Editing an antibody against a Thoeris anti-defense 2-like protein

The surface covered by this antibody Fv combined loops, strands and a little helix, with lysines scattered among aliphatic and aromatic side chains. It belonged to a Thoeris anti-defense 2-like domain-containing protein from the Parcubacteria group, possibly represented here by a single domain. All structures and effects below were computed, with the binding interface judged from predicted models rather than measured.

Target sequence: MKKNLSQSPVPPKKESNKIVTNLSFPNAIQAIINGKKVRRVEWSSLKEYGLLKDNFLMIHRNGKFHTWIVSEGDLLAIDWVIVN

Starting antibody: VH: QVQLPESGPRLVKPSETLSLTCSVSGESTSNTNSIWTWIRQHPGKGLEWIGNINLPPLTQYSPSLKTRLTISIDTSKNQFYLRLNSATAADTAVYYCARLRVDLDSDPIIFLGLDVWGQGTTVTVSS VL: DIVMTQSPLSLPVTPGEPASISCRSSQSLVNSDGVNELDWYLQKPGQSPQLLIYLASNRFSGVPDRFSGSGSGTYFTLKISRVEAEDVGVYYCMQSYGDELTFGQGTKVEIK

The predicted pose of the binder on its target:
Amino acid sequence: MKKNLSQSPVPPKKESNKIVTNLSFPNAIQAIINGKKVRRVEWSSLKEYGLLKDNFLMIHRNGKFHTWIVSEGDLLAIDWVIVN
Amino acid sequence: QVQLPESGPRLVKPSETLSLTCSVSGESTSNTNSIWTWIRQHPGKGLEWIGNINLPPLTQYSPSLKTRLTISIDTSKNQFYLRLNSATAADTAVYYCARLRVDLDSDPIIFLGLDVWGQGTTVTVSS
Amino acid sequence: DIVMTQSPLSLPVTPGEPASISCRSSQSLVNSDGVNELDWYLQKPGQSPQLLIYLASNRFSGVPDRFSGSGSGTYFTLKISRVEAEDVGVYYCMQSYGDELTFGQGTKVEIK
Repeated sequence: MKKNLSQSPVPPKKESNKIVTNLSFPNAIQAIINGKKVRRVEWSSLKEYGLLKDNFLMIHRNGKFHTWIVSEGDLLAIDWVIVN
Repeated sequence: QVQLPESGPRLVKPSETLSLTCSVSGESTSNTNSIWTWIRQHPGKGLEWIGNINLPPLTQYSPSLKTRLTISIDTSKNQFYLRLNSATAADTAVYYCARLRVDLDSDPIIFLGLDVWGQGTTVTVSS
Repeated sequence: DIVMTQSPLSLPVTPGEPASISCRSSQSLVNSDGVNELDWYLQKPGQSPQLLIYLASNRFSGVPDRFSGSGSGTYFTLKISRVEAEDVGVYYCMQSYGDELTFGQGTKVEIK
């Protein structure tokens, strides 16, 4: 008989009908302004994402927050997703 | 109550593909607060992380397995999968699927543990 | 990559006595919010692993209060205040700070 492990202190479940993919960079920036985290599908780490933090455009990378210096590849990408 | 039974062939010949299925019940694999995980355990050894998947899909792979490894998900069947190409005897292990809880709204994003595990399936790679 | 080293690898115990297991990481597991991203798991004989402690010190639901976790940065400890026969098995720490998940090599706790 298996213990019920669903009682952990995690946020309430969120169903997938809010998954937003295939965004252009302008739409990803709008999501950031709306308080969301964004990333490209091609990035290999779930802990790599862009956001608005303390009114600055920031990227979380390698365990730290950095000012996000947006590359030409990022500007032209169409594989942006909203993380949260 | 969430359950994660593993299934697939118990014997794999060398050079063939090791393929496993994790069937998820009690929760939708579309849940964005959950990351679906493969872990293995070689005979008499400790736990080794293989990789993760969550939607849309986003995958992370152990660097040691990355060149041979594919993890995929089918939300309509509520299943996620492990494929490990070019199997060798070194891939003989018990394979577990597990749920990794995540808080996507925290800054930084944090993982809250592997809180549900399958019962494990033994896969032997031999001729 | 982050290397996790457990000590001791084998821990014979007498029921009723305390036990202590340590875990060291090759780099700090403290995130920018001050959270230590280290878990503890128990694998009882013949069973799948189970979560005991998450984020260094939080006891998972249903885990007895004789289990406690502590530590910060690169050094972490799991303590069992009074070992019971059902506590035998292999204990693993795991880091979730990096891009990979990495387990320690395990500590086998057994009745002497």

Numbering runs sequentially along each chain. Each round edited the template, meaning the best design so far, and was compared with it.

Round 1. When light-chain p.Tyr54Arg and p.Tyr97Phe were applied, predicted binding persisted essentially unchanged, and the template stayed. Framework position 54 gave up its contact with target Pro9. In CDR-L3, position 97 lost a backbone hydrogen bond to target Lys47 and only grazed Lys47 and Gly63 as the binder repositioned. The contacts did not explain why these losses were tolerated.

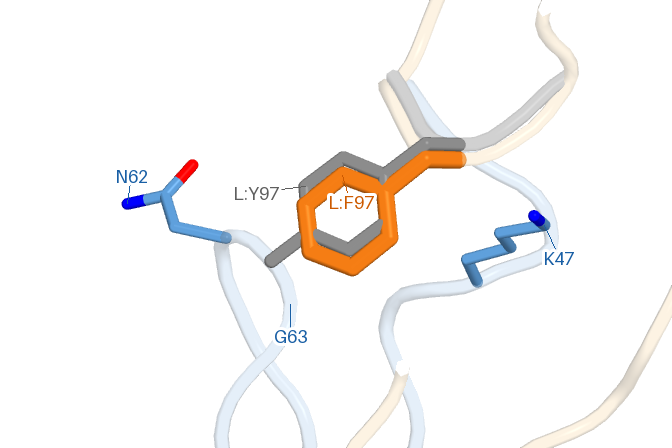
Light-chain p.Tyr97Phe near target Lys47 and Gly63, with the old side chain gray, the new one orange and target residues blue. In every panel, a dashed line is a polar contact in that particular model; the text counts only contacts that most of the models share.

Round 2. What heavy-chain p.Gln60Tyr and p.Ile109Phe did to predicted binding was reduce it sharply. The CDR-H2 tyrosine lay against target Ser44, Ser45 and Leu46, which glutamine had only brushed. The CDR-H3 phenylalanine kept isoleucine's contacts with target Lys37 and Tyr49 and added Leu46 and Val83. However, the binder moved, losing side-chain packing against target Arg39 and Pro9, so the added bulk may have disturbed the wider fit.

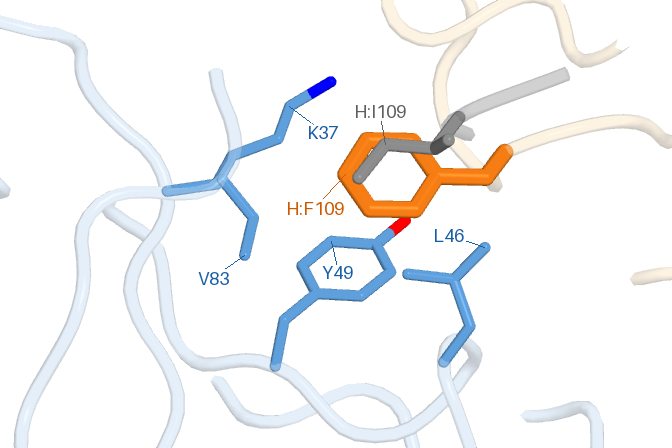
Heavy-chain p.Ile109Phe among target Lys37, Leu46, Tyr49 and Val83.

Round 3. Introducing heavy-chain p.Ile109Met and p.Asp115Met, both in CDR-H3, greatly lowered predicted binding. Methionine at 109 held target Tyr49 and reached Val83 but left Lys37, while position 115 lost its faint touch on target Leu5 and Ser8. The binder resettled, and light-chain Tyr97 lost its bond to target Lys47. A flexible chain may have fitted less well than branched isoleucine, though either edit could have been responsible.

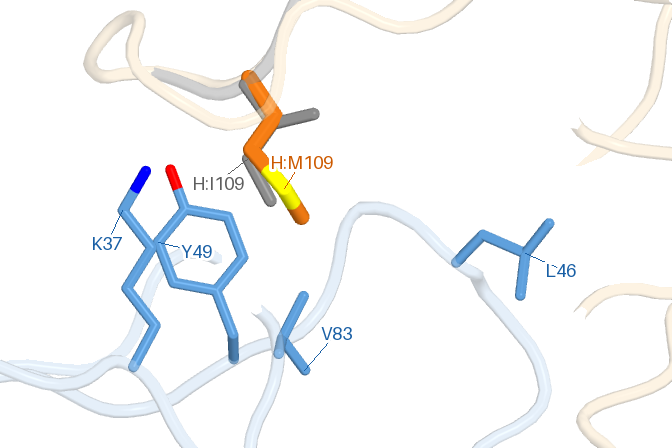
Heavy-chain p.Ile109Met beside target Lys37, Tyr49 and Val83.

Round 4. After heavy-chain p.Asn54Met and p.Gln60Leu in CDR-H2, the binder was predicted to hold the target more tightly, and this became the template. Methionine rested against target Leu46, which asparagine had hardly reached, while leucine merely skimmed Ser44. In the adjusted orientation, heavy-chain Pro56 and Pro57 gained backbone hydrogen bonds to target Arg39, although heavy-chain Ile35 left target Leu46. A nonpolar partner for Leu46 plausibly helped, but neither edit was tested alone.

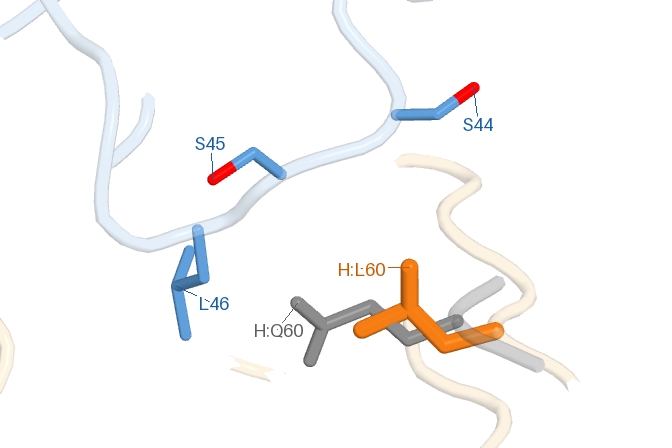
Heavy-chain p.Gln60Leu near target Ser44, Ser45 and Leu46.

Round 5. The variant with heavy-chain p.Phe111Pro and light-chain p.Ser32Val was a keeper, predicted to bind better, and became the template. In CDR-L1, valine settled against target Phe65, where serine had made only glancing contact, giving the ring a nonpolar neighbour. In CDR-H3, proline retained target Lys47 but released Leu46, which heavy-chain Ile35 regained as the binder shifted. Proline may also have stiffened the loop.

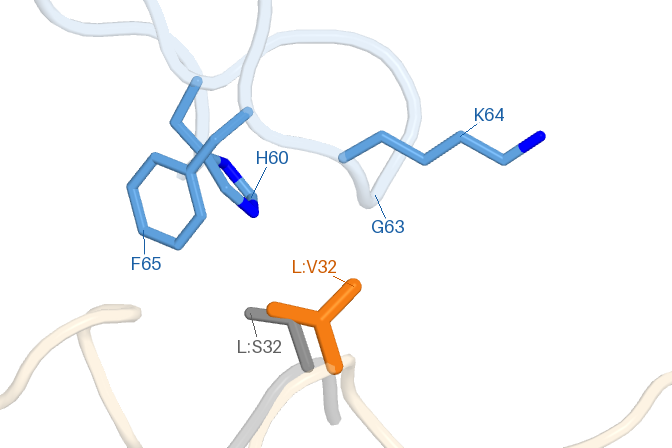
Light-chain p.Ser32Val beside target His60, Gly63 and Phe65.

Round 6. When heavy-chain p.Leu104Glu and p.Ile109Phe were applied in CDR-H3, predicted binding weakened greatly. Leucine had covered target Val83 and made a backbone hydrogen bond to Lys37; glutamate sustained neither, perhaps because a charge suited that nonpolar spot poorly. Phenylalanine reached Val83 but lost its backbone bond to target Tyr49, and heavy-chain Asp105 let go of target Asn84.

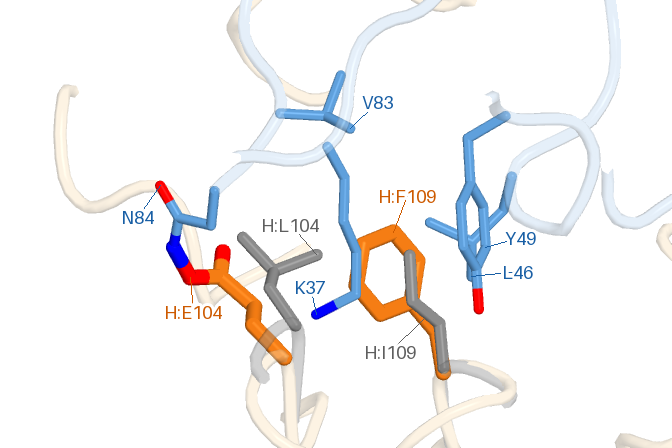
Heavy-chain p.Leu104Glu and p.Ile109Phe with target Lys37, Tyr49, Val83 and Asn84.

Round 7. What heavy-chain p.Thr29Val, p.Ser34Asn, p.Asp107Asn and p.Leu114Met did to predicted binding was improve it, and all were carried forward. In CDR-H3, position 107 exchanged a salt bridge with target Lys37 for a hydrogen bond. Positions 29 and 34 in CDR-H1 and 114 in CDR-H3 had no lasting target contact before or after. Yet heavy-chain Asn31 newly met target Ser16, and heavy-chain Thr32 gained hydrogen bonds to target Ser16 and Asn17, suggesting that CDR-H1 had been indirectly reshaped.

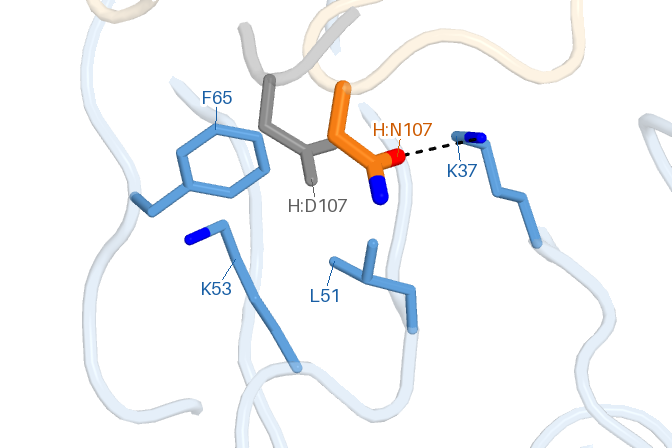
Heavy-chain p.Asp107Asn near target Lys37, Leu51 and Phe65.

Round 8. Introducing heavy-chain p.Leu58Thr and p.Pro111Lys lowered predicted binding steeply. The CDR-H2 leucine had spanned target Arg39, Ser44, Ser45 and Leu46, while the CDR-H3 proline lay lightly against Leu46 and Lys47. The variant could not be placed reliably, so its contacts were unknown. Threonine may have been too short, or the new lysine repelled by target Lys47.

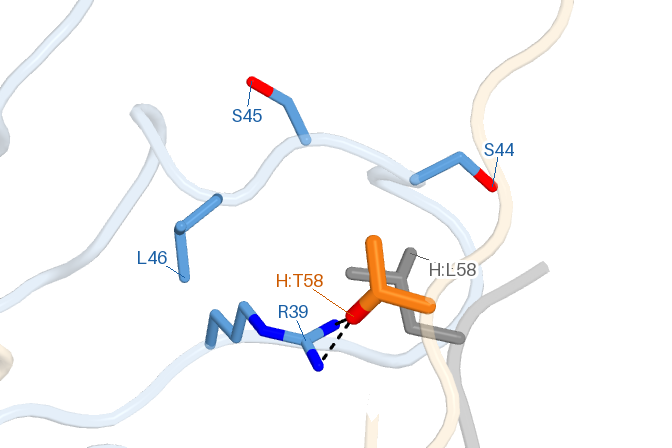
Heavy-chain p.Leu58Thr with target Arg39, Ser44, Ser45 and Leu46.

Round 9. After heavy-chain p.Arg101Phe and light-chain p.Ser96Asn, the binder was predicted to hold on more loosely. The CDR-H3 phenylalanine met target Pro11 and Pro12, where arginine had lacked a regular partner, and the CDR-L3 asparagine preserved serine's backbone bond to target Lys47. However, heavy-chain Leu104 and Asp105 lost backbone bonds to target Asn84 and Lys37, respectively, which may have outweighed the new packing.

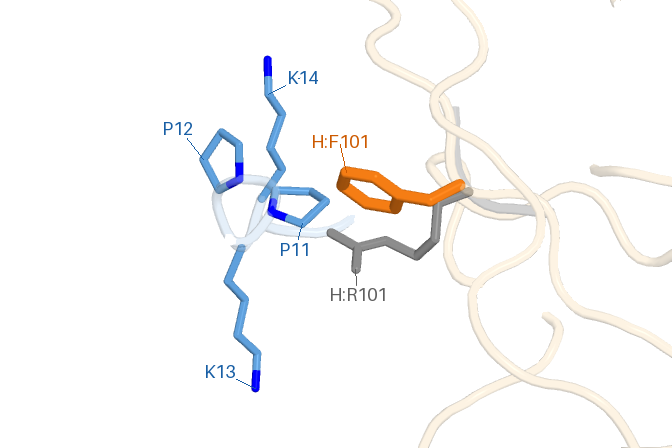
Heavy-chain p.Arg101Phe beside target Pro11 and Pro12.

Round 10. The variant with heavy-chain p.Leu58Arg and p.Ile109Glu was one to drop, predicted to bind far worse. Its placement was too uncertain to read contacts. The edits put charges where leucine had adjoined target Arg39 and Leu46, and where isoleucine had nestled among Lys37, Leu46 and Tyr49. Lost hydrophobic packing and repulsion between arginines were plausible causes.

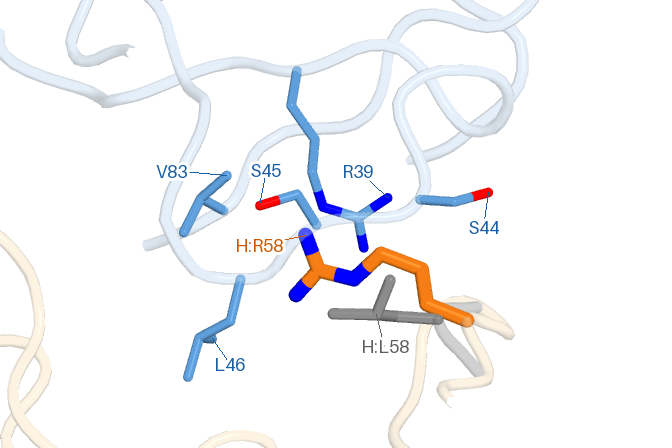
Heavy-chain p.Leu58Arg near target Arg39 and Leu46, with the variant laid onto the earlier design's pose.

Round 11. When heavy-chain p.Asn33Asp and p.Leu104Tyr were applied, predicted binding weakened severely. In CDR-H1, position 33 abandoned target Lys14 and Glu15 to hydrogen-bond with Asn84, and neighbouring heavy-chain Thr32 lost its bonds to target Ser16 and Asn17. The CDR-H3 tyrosine retained target Lys37 and Val83 and reached Leu46, but lost the backbone bond to Asn84. Its broader contact apparently could not compensate.

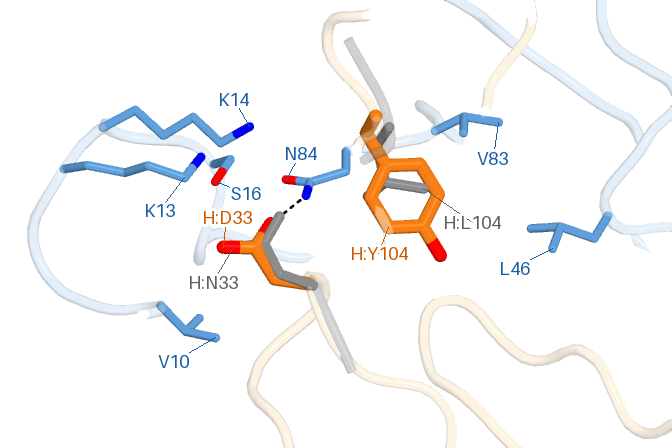
Heavy-chain p.Asn33Asp and p.Leu104Tyr near target Lys14, Val83 and Asn84, with the old binder laid onto the new pose.

Round 12. What heavy-chain p.Ser30Lys, p.Thr32Val, p.Leu104Thr and p.Ile109Thr did to predicted binding was reduce it drastically. In CDR-H1, lysine leaned on target Ile19, which serine had just grazed, but valine, lacking threonine's hydroxyl, lost the bonds to target Ser16 and Asn17. In CDR-H3, threonine at 104 kept target Val83 and bonded to Asn84. Threonine at 109 bonded to target Lys37 but surrendered side-chain packing against Tyr49. No single edit could be blamed.

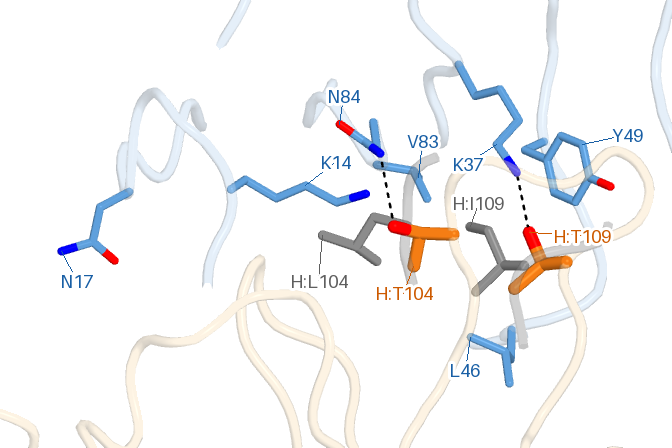
Heavy-chain p.Leu104Thr and p.Ile109Thr among target Lys37, Tyr49, Val83 and Asn84.

Round 13. Introducing heavy-chain p.Asp105Gly and light-chain p.Gly34Arg greatly lowered predicted binding. The CDR-H3 aspartate had formed a salt bridge with target Lys14 and hydrogen bonds with Lys37 and Asn84; glycine kept none of these. CDR-H1 also slipped from target Ser16. Position 34 in CDR-L1 had no persistent target contact either way, making the missing carboxylate the likelier cause.

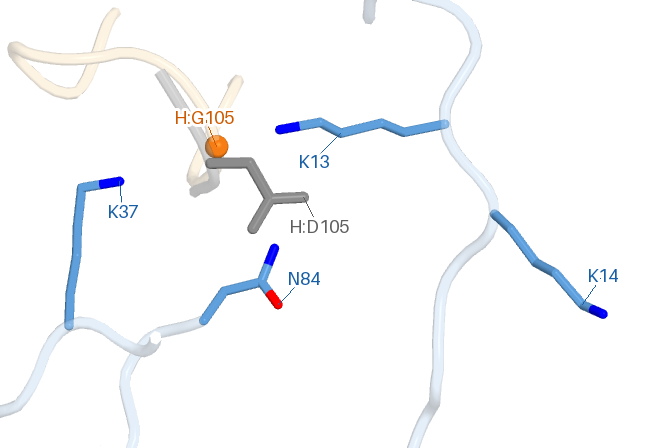
Heavy-chain p.Asp105Gly near target Lys14, Lys37 and Asn84.

Round 14. After heavy-chain p.Met54Tyr and p.Leu58Val in CDR-H2, the binder was predicted to hold on far more loosely. Tyrosine kept methionine's contact with target Leu46 and added a bond to its backbone. The shorter valine, however, traded target Arg39 and Ser44 through Leu46 for Val41. The binder moved and CDR-H1 lost bonds to target Ser16 and Asn17, suggesting that the local changes had distant costs.

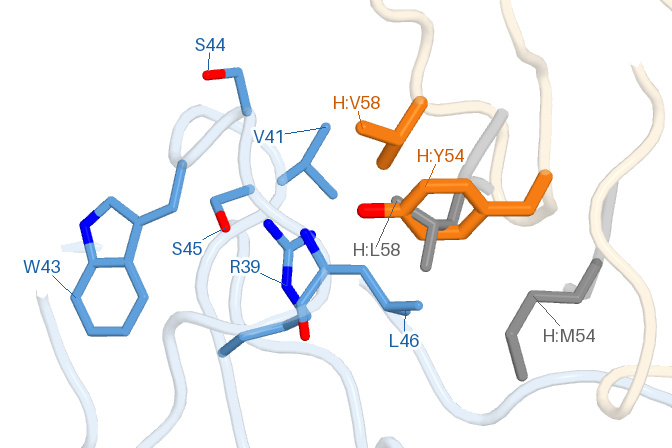
Heavy-chain p.Met54Tyr and p.Leu58Val with target Arg39, Val41 and Leu46.

Round 15. The variant with heavy-chain p.Pro108Ile and light-chain p.Asp33Glu was one to drop, predicted to bind worse. The CDR-H3 isoleucine kept target Phe65 but lost His60, and the CDR-L1 glutamate lost aspartate's slight contact with target Lys2 and Lys3. Heavy-chain Asn107 gained target Tyr49 and Leu51, but heavy-chain Leu104 and Asp105 lost backbone bonds. Proline's rigidity may have been supporting the loop.

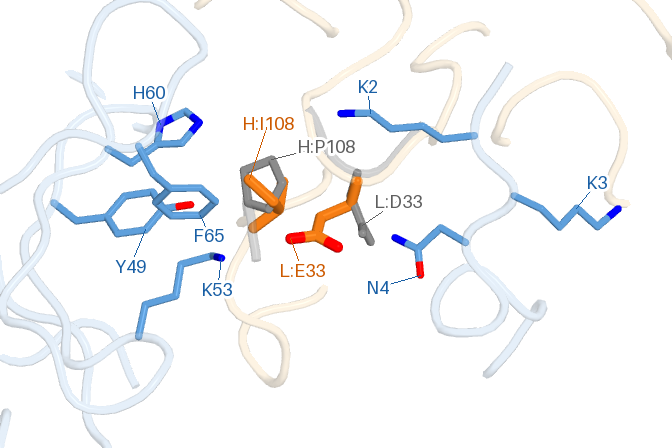
Heavy-chain p.Pro108Ile and light-chain p.Asp33Glu with target Lys2, Lys3, His60 and Phe65.

The best design overall came from round 7 and combined the edits of rounds 4, 5 and 7. It was predicted to bind far better than the starting antibody, with a confidently modelled interface.

Final antibody: VH: QVQLPESGPRLVKPSETLSLTCSVSGESVSNTNNIWTWIRQHPGKGLEWIGNIMLPPLTLYSPSLKTRLTISIDTSKNQFYLRLNSATAADTAVYYCARLRVDLDSNPIIPLGMDVWGQGTTVTVSS VL: DIVMTQSPLSLPVTPGEPASISCRSSQSLVNVDGVNELDWYLQKPGQSPQLLIYLASNRFSGVPDRFSGSGSGTYFTLKISRVEAEDVGVYYCMQSYGDELTFGQGTKVEIK

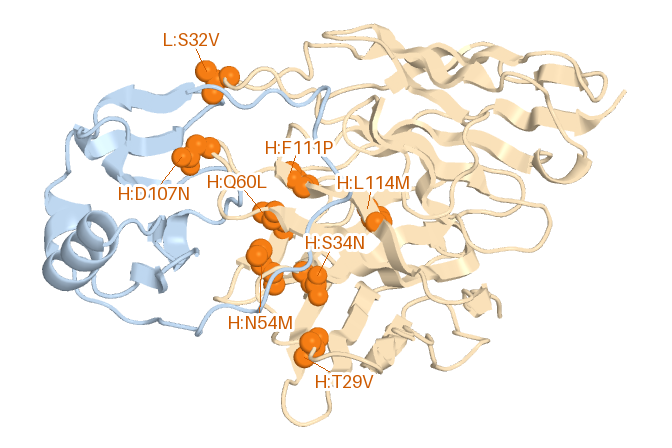
The final complex, with the target pale blue, the binder pale orange and side chains that differ from the start as orange spheres.

The predictions favored nonpolar side chains of moderate size at the centre: heavy-chain Met54 and Leu58 around target Leu46, heavy-chain Leu104 on target Val83, and heavy-chain Ile109 against target Lys37 and Tyr49. Heavy-chain Pro108 and light-chain Val32 covered target Phe65.

Around these, the models favored polar partners: heavy-chain Thr32 and Asn33 for the target's Lys14 to Asn17 loop, heavy-chain Asp105 for target Lys14 and Asn84, and light-chain Glu37 for target Lys47. A neutral amide at heavy-chain 107 sufficed beside target Lys37, and backbone bonds secured target Arg39 and Tyr49.

The predictions argued against replacing heavy-chain Leu58, Leu104 or Ile109 with the bulkier, shorter, more flexible or charged residues tried, although each replacement came alongside other edits. They also disfavored gaining a local contact at the expense of the hydrogen bonds made by CDR-H1 and CDR-H3.